An arginine on one of the target's β-strands set the character of this site: it offered a positive charge to acidic side chains and a long aliphatic stem to an aromatic one. The target was the ribosomal subunit interface protein from Planctomycetota, and the binder was an antibody Fv with a heavy chain (HC) and a light chain (LC).

Target sequence: MELHIQTRRVNLDEATRELVERRFMFALDQFDGFVMNVDVILEDVNGPRGGVDKHCRVLASLRGGKYVKIEDQDADLISVVNRAADRLSQVVARELDRKRDKKGAHSSGSFAEEQQPE

Starting antibody sequence: VH: EVQLVQSGPELKKPGASVKVSCKASGYTSPYLDTNWVRQAPGQGLEWMGWIDSEWAASTYADDFKGRFVFSLDTSVSTAYLQISSLKAEDTAVYYCERKDYYSNWGQGTLVTVSS VL: DIQVTQSPSSLSASVGDRVTITCITSTDVGSSLNWYQQKPGKVPKLLISGAKKLQPGVPSRFSGSGSGTDFTLTISSLQPEDVATYYCLQRLEFPYTFGQGTKVEIK

A model of the two together, with the target as the first chain:
């Protein structure tokens, strides 16, 4: 799994960047070999219209060519990251279950996701 | 303020093609992220899919895989929906929608397919 | 796919009545549910984002509640200009899914 974090009008010190990276890696650790790339954009939408100003946009590419997109916002950067990571994990879990069901095989204890070709 | 302005109504025969445009005006960001939504006459809203220039990615709802193609021209801040091999059941209003700070909708494009 | 079931499919109420519209999702969507208003012949308009966040310019008689799978749009005192069809949309995961709509009329 490759993880890329971009920022727009948000300055992350190294400790905060590492925290964000660790949060997403932790959320997706159980999906090794199924999630190929995760692109995260963190932005401060300093809205002249007011409102919540930290946005987190995530695009995860899955084995088999599907995408999962999460968008969330909050006044607090860490809160939006935590919630986006949790939501991403939930959606990826459901996509993995759907892929198992489409194969038509239900194998107790024989799951070998990382060995499936793209 | 960002506004989405769509192309005008289209009257087409079965088998023809149509290309609906959706231009973002007042838009200054280089990023173009567009959802397409269909509403058949007297029916509810139906999400067709999404396209994004930043990630060069798109996805289609199952019913719209095939004859429906999304595209973007970021140089003119315009999203396109092309429908080929038009059928009578393609008669609908087609909306573009983009989330920036807020949800913005185009005014809709009526496509009528009749012989 | 996440199924979204709206109820009722239509309702008729008097001016000043409290109106409640419900959406139930087949899967926990957290707060990732929006409410839209579509007046006859008009484009849809976002009323509520994130289940509860009233959009700028939307009258305060509109409110949203719920999280997870059960969501409610409330109009505290129905006005004539609120005659419309209302839709919820789950926006957690692709494909995004609308509820079937609730048509609100005045008696």
């Amino acid at each position: 799994m490759e993880l890329h974090i971009q920022t727009r009008r948000v300055n992350l010190d190294e400790a905060t960047r590492e925290l964000v990276e660790r949060r997403f890696m932790f959320a997706l650790d159980q999906f090794d070999g199924f999630v190929m790339n995760v692109d995260v954009i963190l932005e401060d939408v300093n809205g002249p219209r007011g409102g919540v100003d930290k946005h987190c946009r995530v695009l995860a590419s899955l084995r088999g060519g599907k995408y999962v997109k999460i968008e969330d916002q909050d006044a607090d950067l860490i809160s939006v990251v935590n919630r986006a990571a949790d939501r991403l994990s939930q959606v990826v879990a459901r996509e993995l279950d759907r892929k198992r069901d489409k194969k038509g095989a239900h194998s107790s204890g024989s799951f070998a996701e990382e060995q499936q070709p793209e | 303020e960002v506004q989405l302005v769509q192309s005008g109504p289209e009257l087409k025969k079965p088998g023809a093609s149509v290309k609906v445009s959706c231009k973002a005006s007042g838009y200054t960001s280089p990023y173009l992220d567009t959802n397409w939504v269909r509403q058949a006459p007297g029916q509810g809203l139906e999400w067709m899919g999404w396209i994004d220039s930043e990630w060069a990615a798109s996805t289609y709802a199952d019913d719209f895989k095939g004859r429906f193609v999304f595209s973007l021209d970021t140089s003119v801040s315009t999203a396109y929906l092309q429908i080929s091999s038009l059928k009578a059941e393609d008669t609908a209003v087609y909306y573009c929608e983009r989330k920036d700070y807020y949800s913005n909708w185009g005014q809709g494009t009526l496509v009528t397919v009749s012989s | 796919d996440i199924q979204v079931t709206q109820s009722p499919s239509s309702l008729s109420a008097s001016v000043g009545d409290r109106v409640t519209i419900t959406c139930i999702t087949s899967t926990d969507v957290g707060s990732s549910l929006n409410w839209y208003q579509q007046k006859p012949g008009k484009v849809p308009k976002l009323l509520i984002s994130g289940a509860k966040k009233l959009q700028p310019g939307v009258p305060s008689r509109f409110s949203g509640s719920g999280s997870g799978t059960d969501f409610t749009l409330t109009i505290s005192s129905l006005q004539p200009e609120d005659v419309a069809t209302y839709y919820c949309l789950q926006r957690l995961e692709f494909p995004y899914t609308f509820g079937q709509g609730t048509k609100v009329e005045i008696k």

Residues are numbered sequentially along each chain. Every structure and every effect on binding described here was computed by a structure prediction model, not measured.

That arginine was Arg57 of the target. In the starting model it formed salt bridges with HC Asp33 and HC Asp52, while HC Trp55 covered it along with Asp39, Ile41 and Leu59. HC Trp50 lay over target Leu59 and Lys69, and HC Glu54 paired with target Arg8. The light chain reached a helix, where LC Leu92 touched target Arg87 and Val91 and LC Glu93 formed a salt bridge with Arg94. This design was the first reference.

The first trial made one substitution in CDR-H2. Change: HC Trp55Leu. Predicted effect on the binder's hold on the target: much looser. The reference stood. The tryptophan had covered target Asp39, Ile41, Arg57 and Leu59; the leucine variant gave no reliable pose, so its contacts could not be read. Leucine is smaller and lacks the aromatic ring, and probably could not cover the same patch.

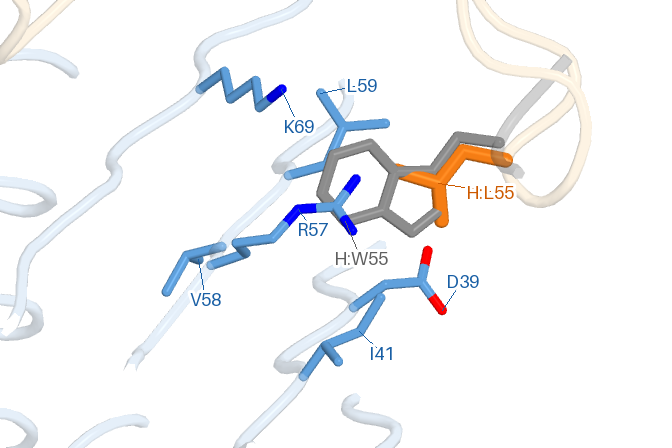
HC Trp55Leu, with the old side chain in gray, the new one in orange and target residues Asp39, Ile41, Arg57, Val58, Leu59 and Lys69 in blue. The close-ups each come from a single predicted structure, whose polar contacts are dashed; the text follows the consensus of the predictions, so the two can differ.

The second trial moved to CDR-H3. Per the model, HC Tyr101Phe probably left recognition of the target intact, and the reference was kept. Tyrosine had rested on target Val45 and Gly47; phenylalanine kept the valine contact and lost the glycine. The two differ only by a hydroxyl, which presumably contributed little here.

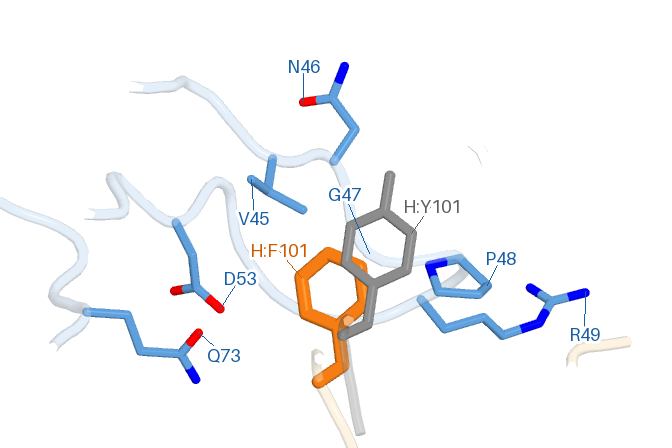
HC Tyr101Phe beside target residues Val45, Asn46, Gly47, Pro48, Arg49, Asp53 and Gln73.

The third trial turned to CDR-L3. In the presence of LC Glu93Leu, predicted binding to the target appeared diminished, so the reference did not change. Glutamate had touched target Val91 and formed a salt bridge with Arg94. The variant's pose was too uncertain to interpret, but leucine has no charge to offer an arginine, which may account for the loss.

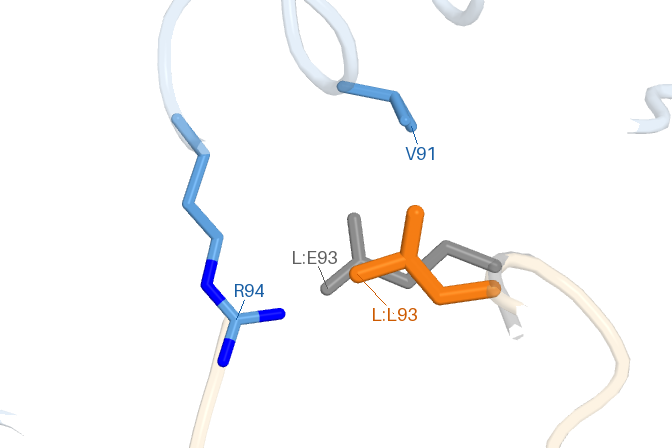
LC Glu93Leu near target residues Val91 and Arg94.

The fourth trial altered the neighboring residue. Change: LC Phe94Lys. Predicted effect on the binder's hold on the target: much looser. The reference stayed in place. The phenylalanine had lain against target Lys69. No trustworthy pose emerged for the variant, though a lysine there would probably have repelled the target's own lysine.

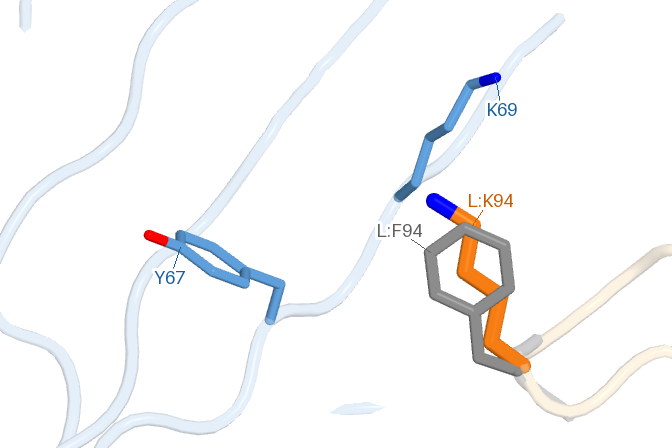
LC Phe94Lys, laid onto the earlier design's pose, with target residues Tyr67 and Lys69.

The fifth trial returned to LC position 93 in the same reference. Per the model, LC Glu93Trp probably impaired recognition of the target, and severely; it was not carried forward. The starting contacts were again those with target Val91 and Arg94, and again the new ones could not be resolved. Tryptophan brings aromatic bulk but no negative charge, so the missing partner for Arg94 is a likely reason.

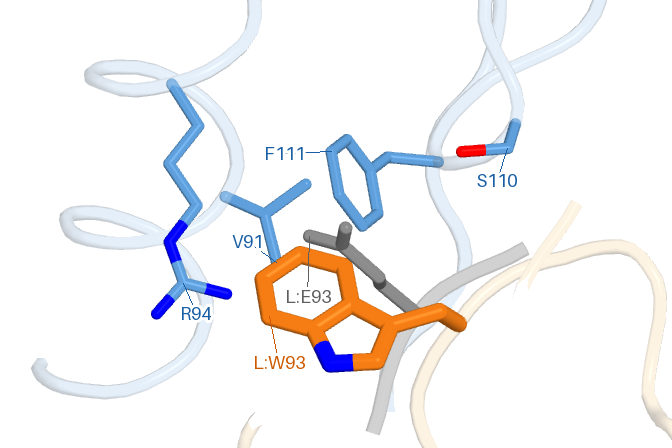
LC Glu93Trp near target residues Val91, Arg94, Ser110 and Phe111.

The sixth trial changed another CDR-H3 residue. In the presence of HC Asp100Ser, predicted binding to the target appeared greatly diminished, and the reference was retained. The aspartate had made only marginal contact with target His55, and the serine variant had no dependable pose. The contacts do not explain so large a loss.

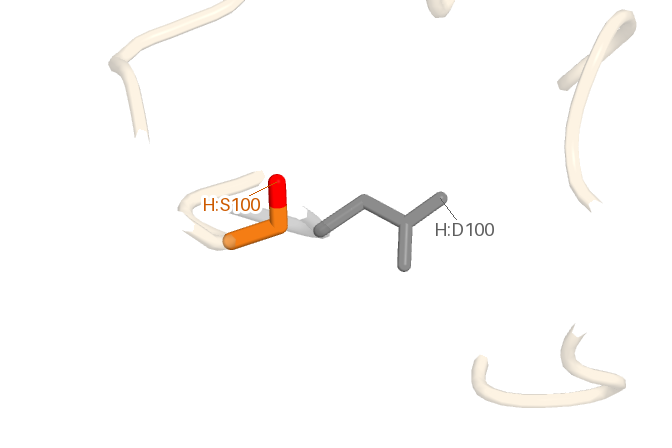
HC Asp100Ser, with no target residue close enough to be drawn.

The seventh trial combined two CDR-H2 substitutions. Change: HC Asp52Leu with HC Trp55Leu. Predicted effect on the binder's hold on the target: much looser. The reference held. Asp52 had formed a salt bridge with target Arg57, which Trp55 also covered; neither leucine could be placed with confidence. Because Trp55Leu alone had already scored far worse, the part played by Asp52Leu could not be separated.

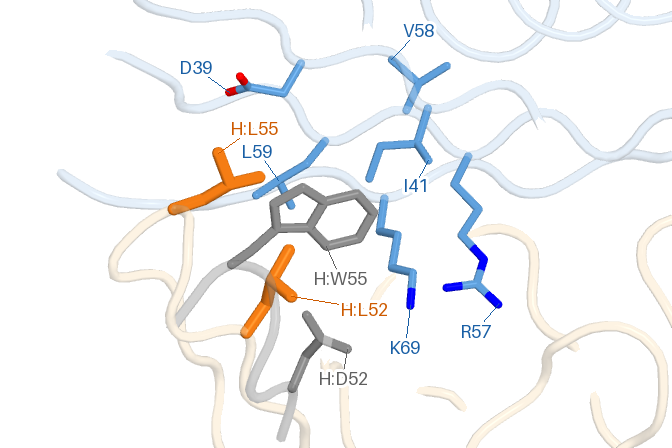
HC Asp52Leu and HC Trp55Leu near target residues Asp39, Ile41, Arg57, Val58, Leu59 and Lys69.

The eighth trial revisited LC position 94. Per the model, LC Phe94His probably impaired recognition of the target, by a large margin, leaving the reference as it was. Phenylalanine's contact with target Lys69 was the one at stake, and the variant's pose was unreliable. Histidine is aromatic but more polar than phenylalanine, and so perhaps a poorer cover for the lysine's stem.

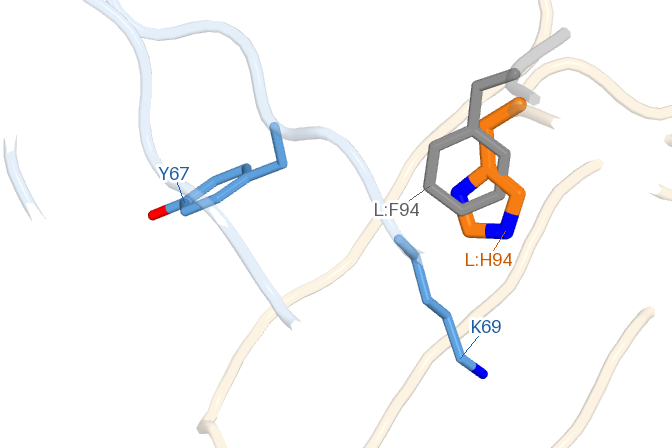
LC Phe94His near target residues Tyr67 and Lys69.

The ninth trial went to CDR-H1. In the presence of HC Tyr31Asp, predicted binding to the target appeared unaffected, and the reference was kept. Tyrosine had hydrogen-bonded to target Arg8 and rested on it. The aspartate instead formed a salt bridge with Arg57, while HC Asp52 lost its own to that same arginine. One acidic partner seems to have replaced another, with no net gain.

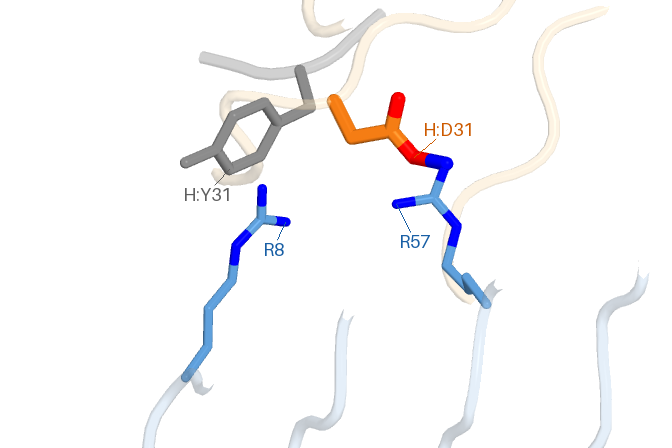
HC Tyr31Asp near target residues Arg8 and Arg57.

The tenth trial changed the light chain where it met the helix. Change: LC Leu92Tyr. Predicted effect on the binder's hold on the target: tighter. This design became the new reference. Tyrosine kept leucine's contacts with target Arg87 and Val91, and added a hydrogen bond to Gln90 and one from its backbone to Arg87. LC Arg91 also gained a backbone hydrogen bond to Arg87, and LC Glu93 now touched Arg94. A side chain with both a ring and a polar group probably suited this mixed surface better.

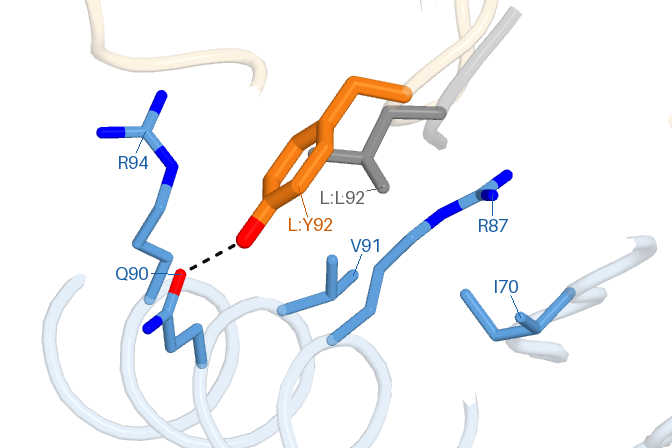
LC Leu92Tyr near target residues Ile70, Arg87, Gln90, Val91 and Arg94.

The eleventh trial tested HC position 101 in the new reference. Per the model, HC Tyr101Arg probably left recognition of the target intact; the reference remained. Here tyrosine had lain against target Val45 and Val52 and hydrogen-bonded to the backbone of Val52. Arginine gave these up for a hydrogen bond to Asn46. Elsewhere, HC Asp33 lost its salt bridge with Arg57, and LC Glu93 its contact with Arg94. The contacts alone would have suggested a loss, and do not explain the even result.

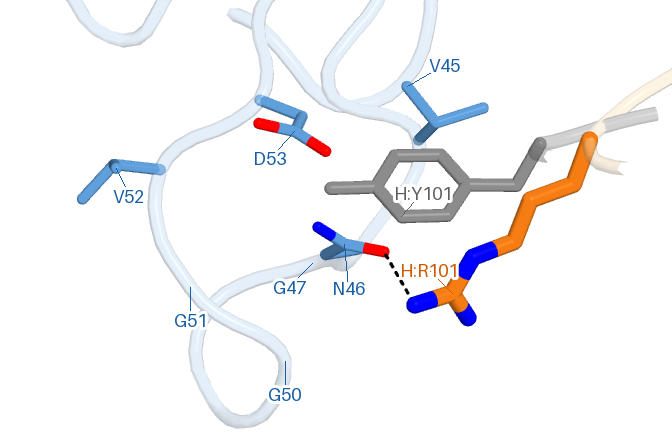
HC Tyr101Arg near target residues Val45, Asn46, Gly47, Gly50, Gly51, Val52 and Asp53.

The twelfth trial addressed the other CDR-H2 tryptophan. In the presence of HC Trp50Gln, predicted binding to the target appeared unaffected, so the reference was not replaced. Tryptophan's cover of target Leu59 and Lys69 gave way to a hydrogen bond to Lys69. HC Ser58, through its backbone, and HC Thr59 gained hydrogen bonds to Tyr67, while HC Asp52 came near the like-charged Glu71. The new polar contacts may have offset the lost nonpolar ones.

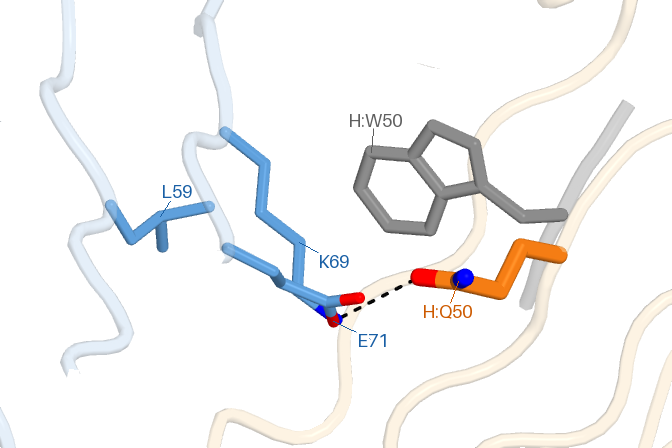
HC Trp50Gln near target residues Leu59, Lys69 and Glu71.

The thirteenth trial paired HC Tyr31Arg with LC Arg91Gln. Predicted effect of the pair on the binder's hold on the target: tighter. It became the reference. HC Tyr31 had by then made only slight contact with target Arg8. Arg31 formed a salt bridge with Glu43 and lay along Arg57, despite sitting near the like charges of Arg8 and Arg57. LC Gln91 kept the backbone hydrogen bond to Arg87. The new salt bridge plausibly helped, but the two substitutions were never tested apart.

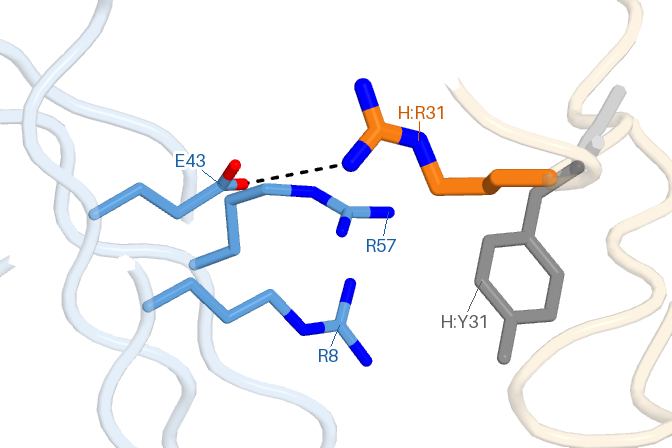
HC Tyr31Arg near target residues Arg8, Glu43 and Arg57.

The fourteenth trial repeated an earlier substitution in this improved background. Per the model, LC Phe94His probably impaired recognition of the target, and the reference stood. This time the pose was readable: histidine still touched Lys69, as phenylalanine had. LC Glu93 lost its contact with Arg94, and HC Tyr101 exchanged His55 for Gly47. Histidine's greater polarity may again have made it the weaker cover.

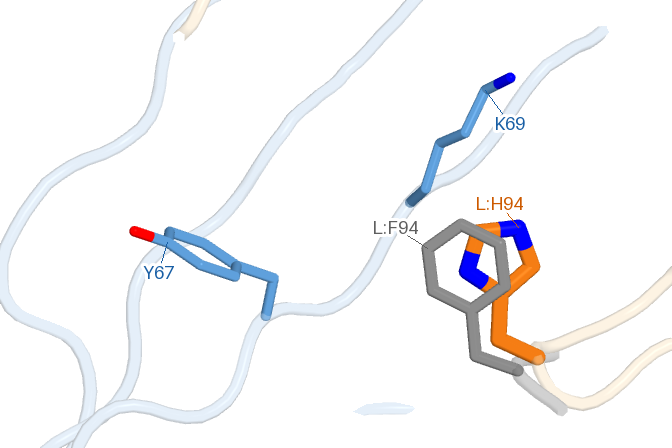
LC Phe94His in the later reference, near target residues Tyr67 and Lys69.

The fifteenth trial returned to LC position 92. In the presence of LC Tyr92Gln, predicted binding to the target appeared enhanced, and the design became the reference. Tyrosine's contact with Arg87 and its backbone hydrogen bond there were gone, but glutamine hydrogen-bonded to both Arg87 and Gln90 and still touched Val91. LC Glu93 now also sat near the like-charged Glu95. A compact amide probably matched the polar pair well.

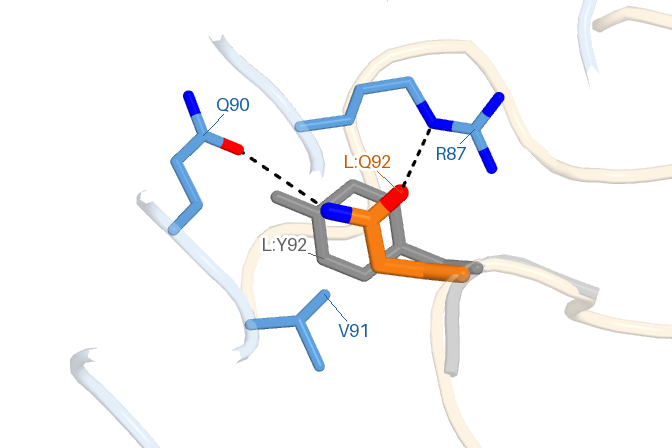
LC Tyr92Gln near target residues Arg87, Gln90 and Val91.

This last design was the best of the run, predicted to bind far better than the starting one. It differed from the start by HC Tyr31Arg, LC Arg91Gln and LC Leu92Gln.

Final antibody sequence: VH: EVQLVQSGPELKKPGASVKVSCKASGYTSPRLDTNWVRQAPGQGLEWMGWIDSEWAASTYADDFKGRFVFSLDTSVSTAYLQISSLKAEDTAVYYCERKDYYSNWGQGTLVTVSS VL: DIQVTQSPSSLSASVGDRVTITCITSTDVGSSLNWYQQKPGKVPKLLISGAKKLQPGVPSRFSGSGSGTDFTLTISSLQPEDVATYYCLQQQEFPYTFGQGTKVEIK

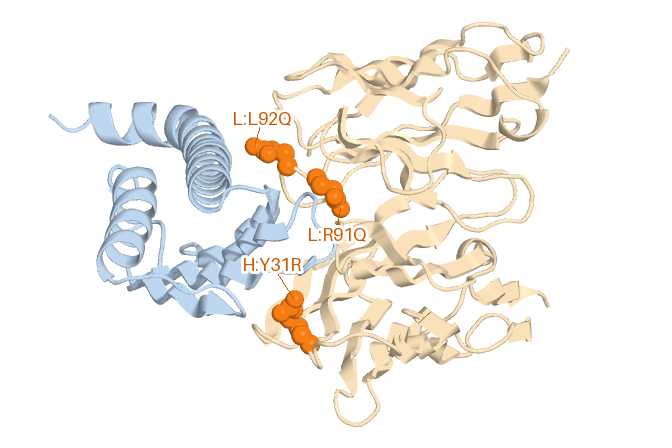
The whole final complex, with the target in pale blue, the binder in pale orange and the side chains that differ from the start as orange spheres.

The predictions favored a binder that met this basic, mixed surface with acidic and aromatic side chains in fixed places. HC position 55 called for a tryptophan over Arg57 and its neighbors; leucine was too little. LC position 93 wanted a glutamate for Arg94, and neither leucine nor tryptophan replaced it. LC position 94 wanted phenylalanine against Lys69, with lysine and histidine both to be avoided. At LC position 92, polar side chains that could reach Gln90 and still touch Val91 were favored, glutamine over tyrosine and tyrosine over leucine. HC position 31 tolerated aspartate, and arginine there came with a gain, though one shared with LC Arg91Gln. HC positions 50 and 101 were permissive to the changes tried. HC Asp100 was best left alone, for reasons the contacts did not reveal, and HC Asp52, never tested by itself, remained an open question.